# A nanobody interface on a DUF600 family protein

The starting design was a 120-residue nanobody set against a helix and the neighboring strands of a DUF600 family protein from Propionibacteriales.

Target sequence, possibly one domain of the protein: MKDEAQESLTAVAKALARAASAGWTRAELRITAAGGMTETEVDVQLADGSVDTSAGLDREGRVAAYELRERMYEVGKGSWYNARVVLVPSGEVSVEFDYERPPFDGDADAELLIADQESWPRDAELLPVWHPSRG

Starting nanobody: QVQLQESGGGLVQAGGSLRLSCAASGSLSNIILMGWYRQAPGKQRELVAAILLDVHTNYANSVKGRFTISRDNAANTVYLQMNSLKPEDTAVYYCNVKQLGSGFRLPDYWGQGTQVTVSS

Predicted starting complex, target first:
């Protein structure tokens, strides 16, 4: 991962930590993105076993999430559509990047996906079978 | 690579105070946790205090209210202010840093340690 992408990932992790309410035991961020559009969701697990689903990234964190995808672009490979970041209070972090499943749970319009491929192209053999740009 | 240098240890009477410093150098752009552990002779190394992502602080129960961790981000330095010291605080204190990697854990980085001795 390039230094710039690592900086963005660190900024995303910081924003997730800021979103974690008092008494948190685990925070999970899900990112989904294509064509310049980025959505984020945060779940915060609390000590009593309940999950707070009302948390979200602040503006700085949402910008960092967008920048992370852009900075992870590699010629030929493209960038990911979905990501998951999990943080615990001990400082352990897990990160997964998903290049295969559709962004937005498959709800993206074909035009958004085509625009994404124009801006962040993958080689044709790396496009998933569901992608409208797959010839 | 991250290199860590602790300072500020020494001999102090019970009830006294010390301030530990840990300066980090090297590849610092992705540090997510900075903190202090301690190890007394014949005991396991234990967490004393840590700062996670400049947002959350954690303290061992035995030091809450007496010790304060802080960080100077511009200097990449973490401090441990130790007040109301007790003989049971006698230990070697180690600075610890964790970095965020690209989906793989990086090993923790540790300082060489600084001795704190609290006399009764």
């Amino acid at each position: 991962m390039k230094d710039e992408a690592q900086e963005s990932l660190t900024a995303v992790a910081k924003a997730l930590a800021r979103a974690a309410s008092a008494g948190w035991t685990r925070a999970e961020l899900r990112i989904t993105a294509a064509g310049g559009m980025t959505e984020t969701e945060v779940d915060v697990q609390l000590a009593d076993g309940s999950v707070d689903t009302s948390a979200g990234l602040d503006r700085e964190g949402r910008v960092a999430a967008y920048e992370l995808r852009e900075r992870m672009y590699e010629v030929g490979k493209g960038s990911w559509y979905n990501a998951r970041v999990v943080l615990v209070p001990s400082g352990e972090v897990s990160v997964e990047f998903d290049y295969e499943r559709p962004p937005f749970d498959g709800d993206a319009d074909a035009e958004l996906l085509i625009a994404d491929q124009e801006s962040w192209p993958r080689d044709a053999e790396l496009l998933p079978v569901w992608h409208p740009s797959r010839g | 690579q991250v290199q860590l240098q602790e300072s500020g240890g020494g001999l102090v009477q019970a009830g006294g105070s010390l301030r530990l410093s840990c300066a980090a150098s090297g590849s610092l752009s992705n540090i997510i946790l900075m903190g202090w552990y301690r190890q007394a002779p014949g005991k396991q190394r234990e967490l004393v205090a840590a700062i996670l992502l400049d947002v959350h602080t954690n303290y061992a129960n035995s030091v809450k209210g007496r010790f304060t961790i802080s960080r100077d981000n511009a200097a990449n330095t973490v401090y441990l202010q130790m007040n109301s010291l007790k003989p049971e605080d006698t230990a070697v204190y180690y600075c610890n840093v964790k970095q965020l990697g690209s989906g793989f854990r990086l090993p923790d980085y540790w300082g060489q340690g600084t001795q704190v001795t609290v006399s009764s």

Numbering runs sequentially along each chain, not by an antibody scheme. All structures here were modelled, and every effect on binding came from computation rather than experiment.

The nanobody's CDR2 made most of the contacts. Its L53, D54 and V55 lay along the target helix from A13 to R18, while L52, H56 and N58 reached toward target residues W24, L87 and P89. From CDR1, I32 rested on the target's strand residue V93. From CDR3, L100 touched both V93 and the helix residue L9.

## Between the helix and the strands

The first candidate, L100V, was predicted to bind worse than the starting design. Leucine had spanned target residues L9 and V93, but with valine the nanobody had no reliable modelled position. Valine is one carbon shorter and may have been unable to reach both surfaces.

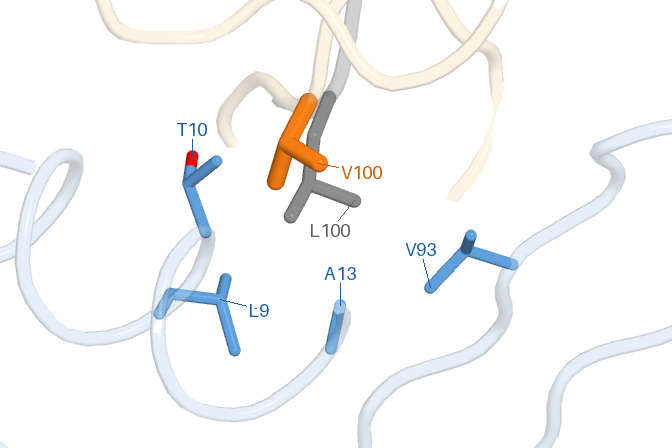
L100V near L9, T10, A13 and V93, with the old side chain in gray, the new one in orange and target residues in blue. Dashes in these pictures mark polar contacts in a single prediction; the description keeps to bonds found in a majority of the models.

L100R was also predicted to impair binding. The model could not place this candidate with confidence, so its contacts were unknown. Arginine has ample length, but the target's L9 and V93 offer nothing to compensate its charge, a likely cost in a nonpolar site.

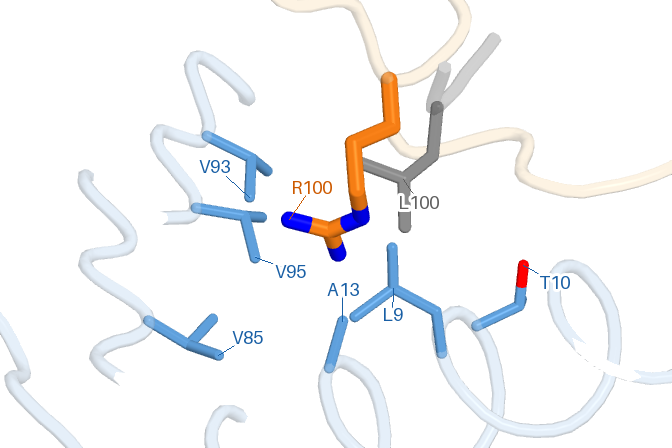
L100R laid onto the earlier design's pose, near target residues L9, A13, V85, V93 and V95.

With L53Y in CDR2, the modelled interaction got weaker. Leucine had nestled among the target's A13, K14, A17 and L87, and no dependable pose emerged for tyrosine. Alanines leave shallow room on a helix face, perhaps enough for leucine but too little for an aromatic ring.

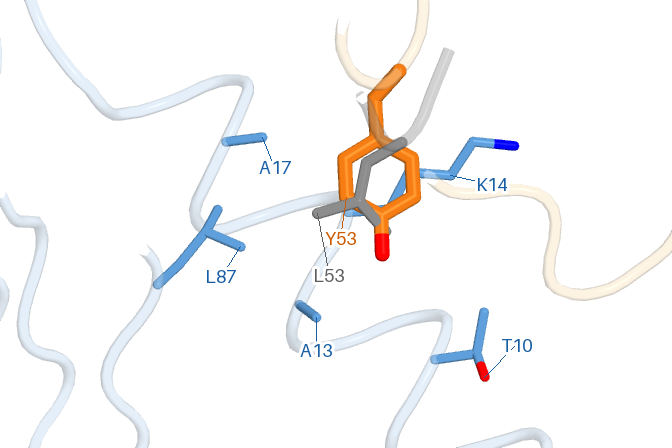
L53Y beside target residues T10, A13, K14, A17 and L87.

Next door, L52Q was predicted to bind more weakly. The leucine had lain against the target's W24, L87 and P89, whereas the glutamine candidate's placement was uncertain. A polar amide probably suited this hydrophobic patch poorly, since it would give up water without an obvious hydrogen-bond partner.

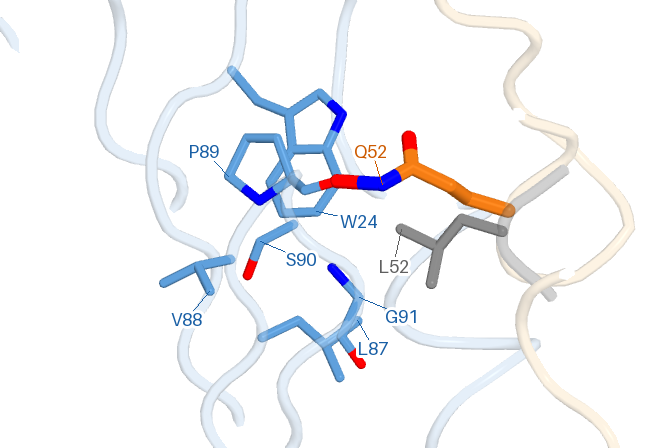
L52Q with target residues W24, L87, V88 and P89.

L100I was predicted to bind far better and became the current lead. Isoleucine kept leucine's contacts with the target's L9 and V93, added V95, and formed a backbone hydrogen bond to Q6. The nanobody's S29 also gained a backbone hydrogen bond to target T10.

Isoleucine has leucine's size but branches nearer the backbone. Valine shares that branching and had fared worse, so the site seemed to reward shape and reach together, in a nonpolar side chain.

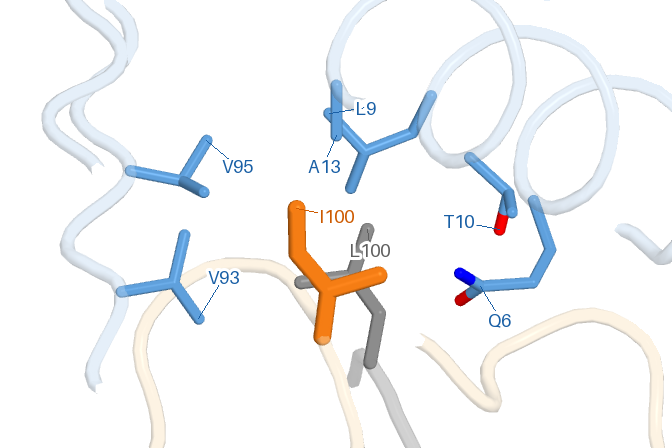
L100I among target residues Q6, L9, T10, A13, V93 and V95.

## CDR2 beside the helix and W24

Added to the L100I lead, V55D was predicted to impair binding severely. Valine had rested on the target's A17 and R18, and the aspartate candidate could not be positioned reliably. An acid near arginine looks attractive, but arginine also has a nonpolar stalk, and covering that stalk and A17 may have been valine's role.

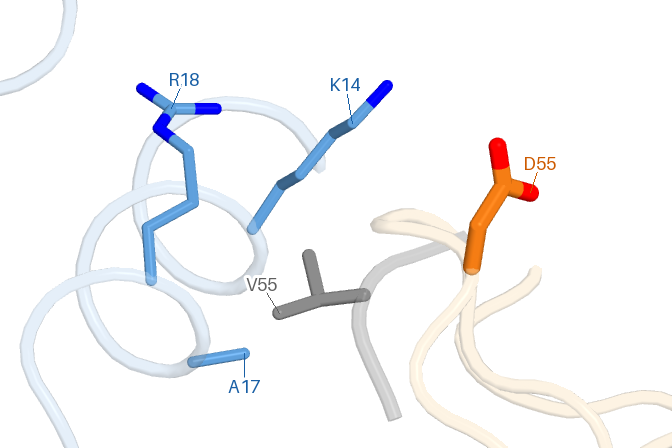
V55D laid onto the earlier design's pose, beside target residues K14, A17 and R18.

The more conservative V55I was predicted to bind worse than the current lead. Isoleucine touched the same target residues, A17 and R18, so the contacts did not explain the decline. Its extra carbon may have been awkward to fit against the helix.

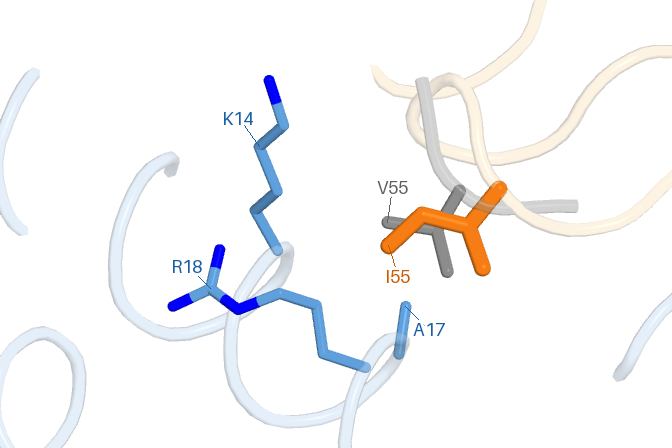
V55I against target residues K14, A17 and R18.

For L52V, the modelled interaction got much weaker, and no trustworthy pose remained. Valine is nonpolar, but probably too short to fill leucine's place against the target's W24, L87 and P89. Taken with L52Q, this suggested that the position needed both hydrophobic character and length.

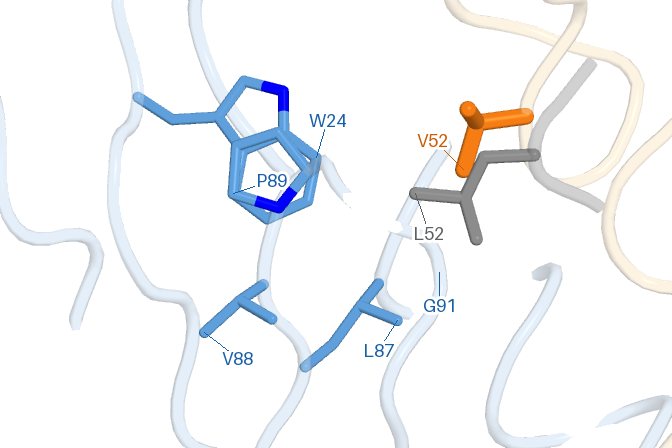
L52V near target residues W24, L87, P89 and G91.

## CDR3 and CDR1 along the strands

Q99R in CDR3 was predicted to improve binding, and it joined L100I in the current lead. Glutamine and arginine each only grazed the target's V93. The new contact appeared elsewhere, as a salt bridge between the nanobody's R105 and the target's E92. The mutation may therefore have acted indirectly, by adjusting how the loop sat.

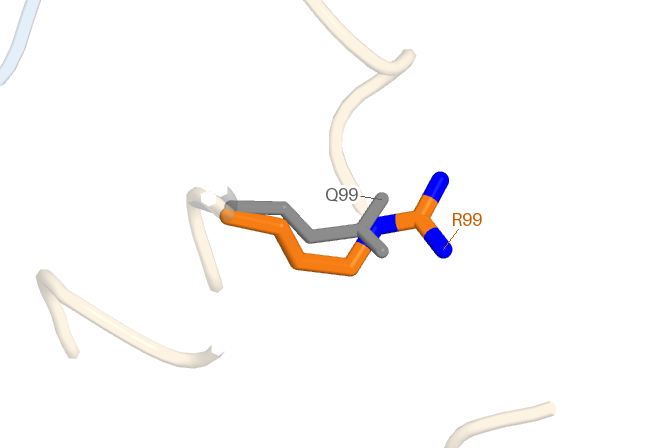
Q99R, with no target residue close enough to be drawn.

S102T left predicted binding about the same and was not kept. Serine had touched the target's F97, and threonine retained that contact while also reaching M1. A chain's first residue is often mobile, which could be why touching it brought no clear benefit.

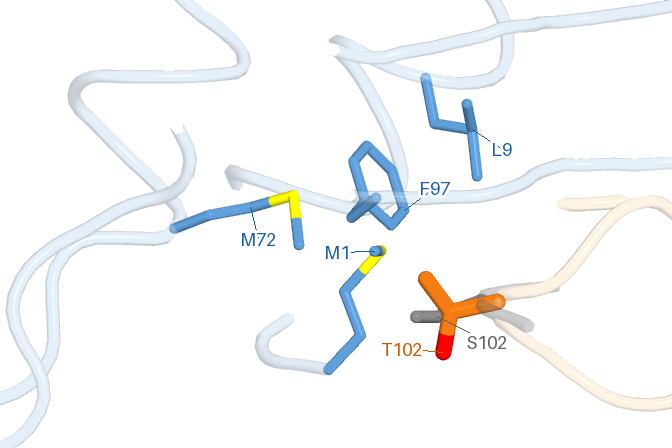
S102T near target residues M1, L9, M72 and F97.

In CDR1, L33N was predicted to bind much more weakly. Leucine had only brushed the target's S90 and G91, yet with asparagine the model found no convincing placement. Such light contact did not account for so large a loss. The leucine may have supported the nanobody's own loops in a way that a small polar residue could not.

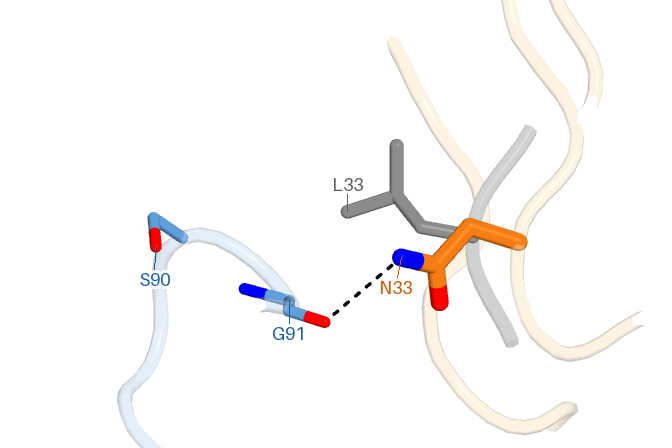
L33N beside target residues S90 and G91.

## The CDR2 tip at K14 and R18

V55L was predicted to bind far worse than the current lead, in which valine touched the target's K14 as well as A17 and R18. The leucine candidate had no well-defined pose. Leucine carries its bulk farther from the backbone and may have crowded the helix, so being hydrophobic appeared insufficient here.

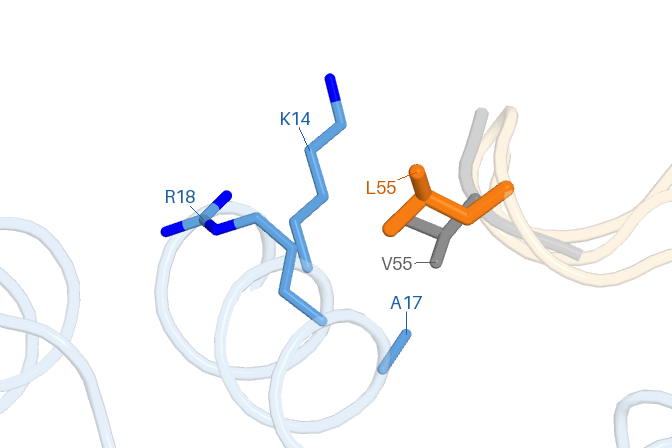
V55L facing target residues K14, A17 and R18.

D54V also made the modelled interaction much weaker. Aspartate had formed a salt bridge with the target's K14, which valine cannot do, and this candidate's position was unresolved. Losing the charge pair was a plausible cause, although aspartate often stabilizes tight turns and the loop's shape could have suffered too.

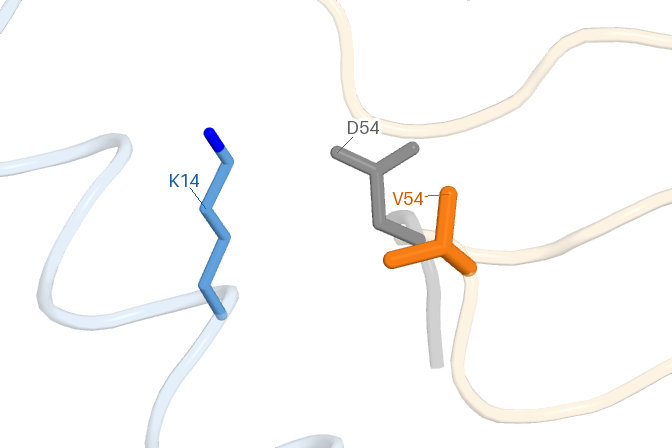
D54V next to target residue K14.

Tried again, now with Q99R present, V55I was once more predicted to bind worse. Isoleucine kept the contacts with the target's A17 and R18 but lacked valine's contact with K14. Across the mutations at this position, the likeliest reading was a snug fit that suited a small, uncharged, branched side chain.

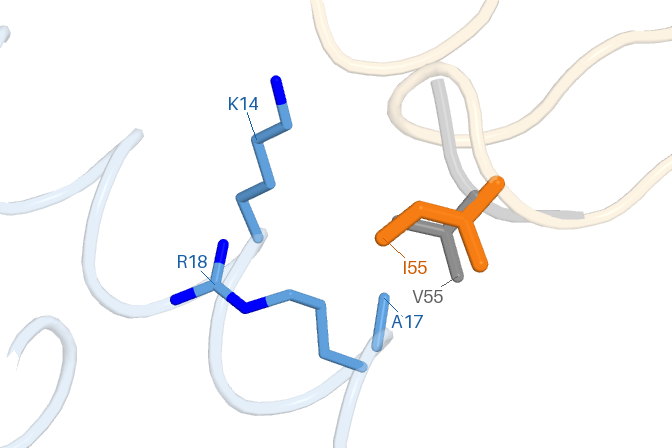
V55I on the lead carrying Q99R, with target residues K14, A17 and R18.

## The flanks of the interface

L106M in CDR3 was predicted to bind more tightly and was carried forward with L100I and Q99R. Leucine had made no consistent contact with the target, whereas the longer, more flexible methionine reached V93.

The surroundings shifted as well. The nanobody's N30 now lay against target T10 and hydrogen-bonded to it, and I32 gained contact with target G91. In exchange, the backbone hydrogen bonds from S29 to T10 and from I100 to Q6 disappeared, as did I100's contact with V93. The improvement probably reflected this whole rearrangement, with methionine taking over part of the strand surface.

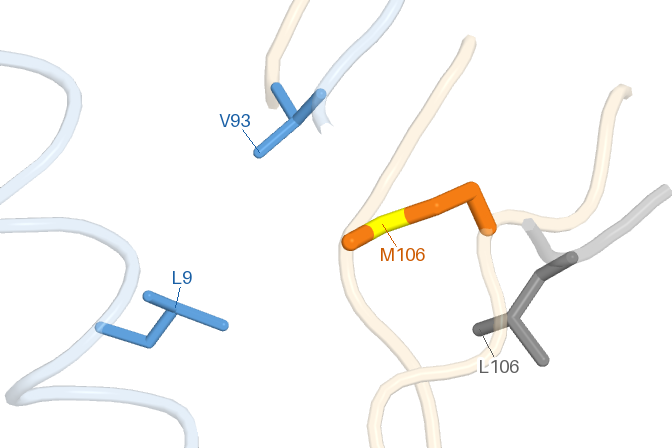
L106M with target residues L9 and V93.

Back in CDR2, H56R was predicted to impair binding. Histidine had hydrogen-bonded to the backbone of target A17 while resting against A17 and W24. Arginine bonded to the backbone at A17, R18 and A20 but gave up that packing, and the nanobody's I100 lost contact with target Q6. The added hydrogen bonds apparently did not repay the loss of a ring seated against tryptophan.

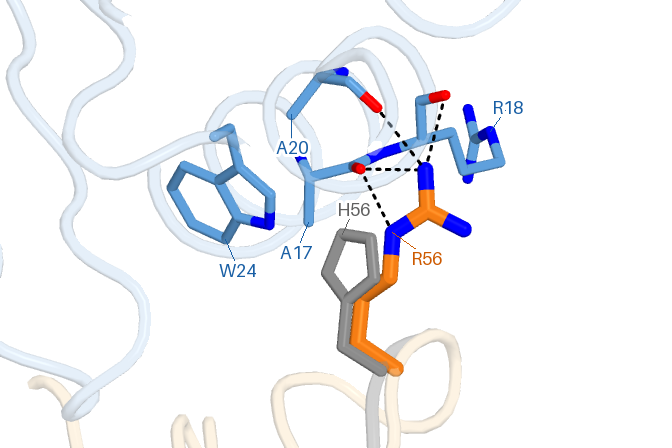
H56R near target residues A17, R18, A20 and W24.

With G103D in CDR3, predicted binding was essentially unchanged, and the current lead stayed as it was. Glycine and aspartate both merely skimmed the target's Q6. The new side chain probably remained in solvent, where its charge neither helped nor hindered.

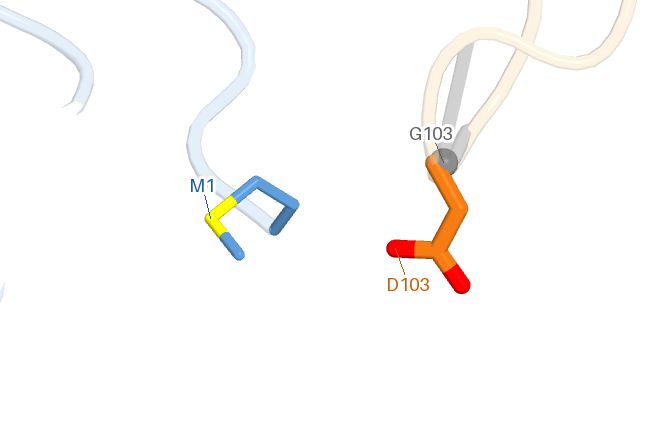
G103D near target residue M1.

## The assembled interface

The best design overall combined Q99R, L100I and L106M. It was predicted to bind far better than the starting nanobody, and its interface was modelled with confidence.

Final nanobody: QVQLQESGGGLVQAGGSLRLSCAASGSLSNIILMGWYRQAPGKQRELVAAILLDVHTNYANSVKGRFTISRDNAANTVYLQMNSLKPEDTAVYYCNVKRIGSGFRMPDYWGQGTQVTVSS

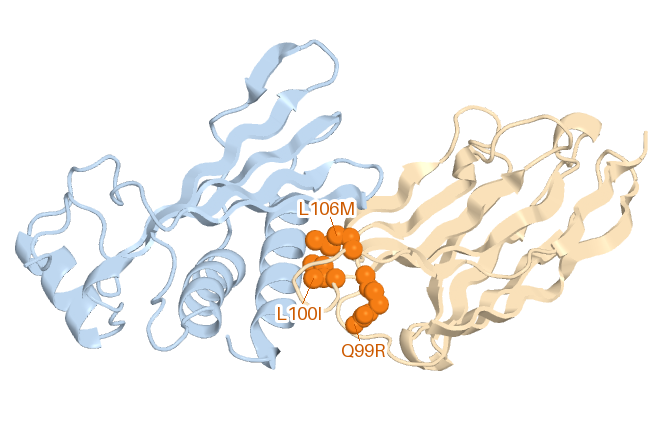
The whole final complex, with the target in pale blue, the nanobody in pale orange and the side chains that differ from the start as orange spheres.

## What this target wants from a binder

The predictions favored closely fitted nonpolar side chains across the target's helix and strands. In CDR2, that meant leucine at 52 against W24, L87 and P89, leucine at 53 among A13, K14, A17 and L87, and compact valine at 55 on A17 and R18. Histidine at 56 combined a backbone hydrogen bond with packing on W24. Aspartate was preferred to valine at 54, although its salt bridge to K14 was not among the final design's main contacts.

In CDR3, the predictions favored isoleucine at 100, which ended up against target Q6, L9 and T10, and methionine at 106 on V93. Arginine at 99 and CDR1's leucine at 33 seemed to matter indirectly, while the mutations tried at 102 and 103 made little difference.

Other nanobody residues contributed to the final model without being mutated, so their preferences remained untested. F104 sat among target M1, A5, Q6, L9, M72, V95 and F97, and I32 covered G91 and V93. N30 hydrogen-bonded to T10, and N58 to the backbone of P89.

The predictions argued against putting charged or polar groups in the nonpolar sites, shortening the side chains at 52 or 100, enlarging those at 53 or 55, and trading the ring at 56 for extra hydrogen bonds. Even among similar hydrophobic residues, one carbon or a moved branch could change predicted binding greatly.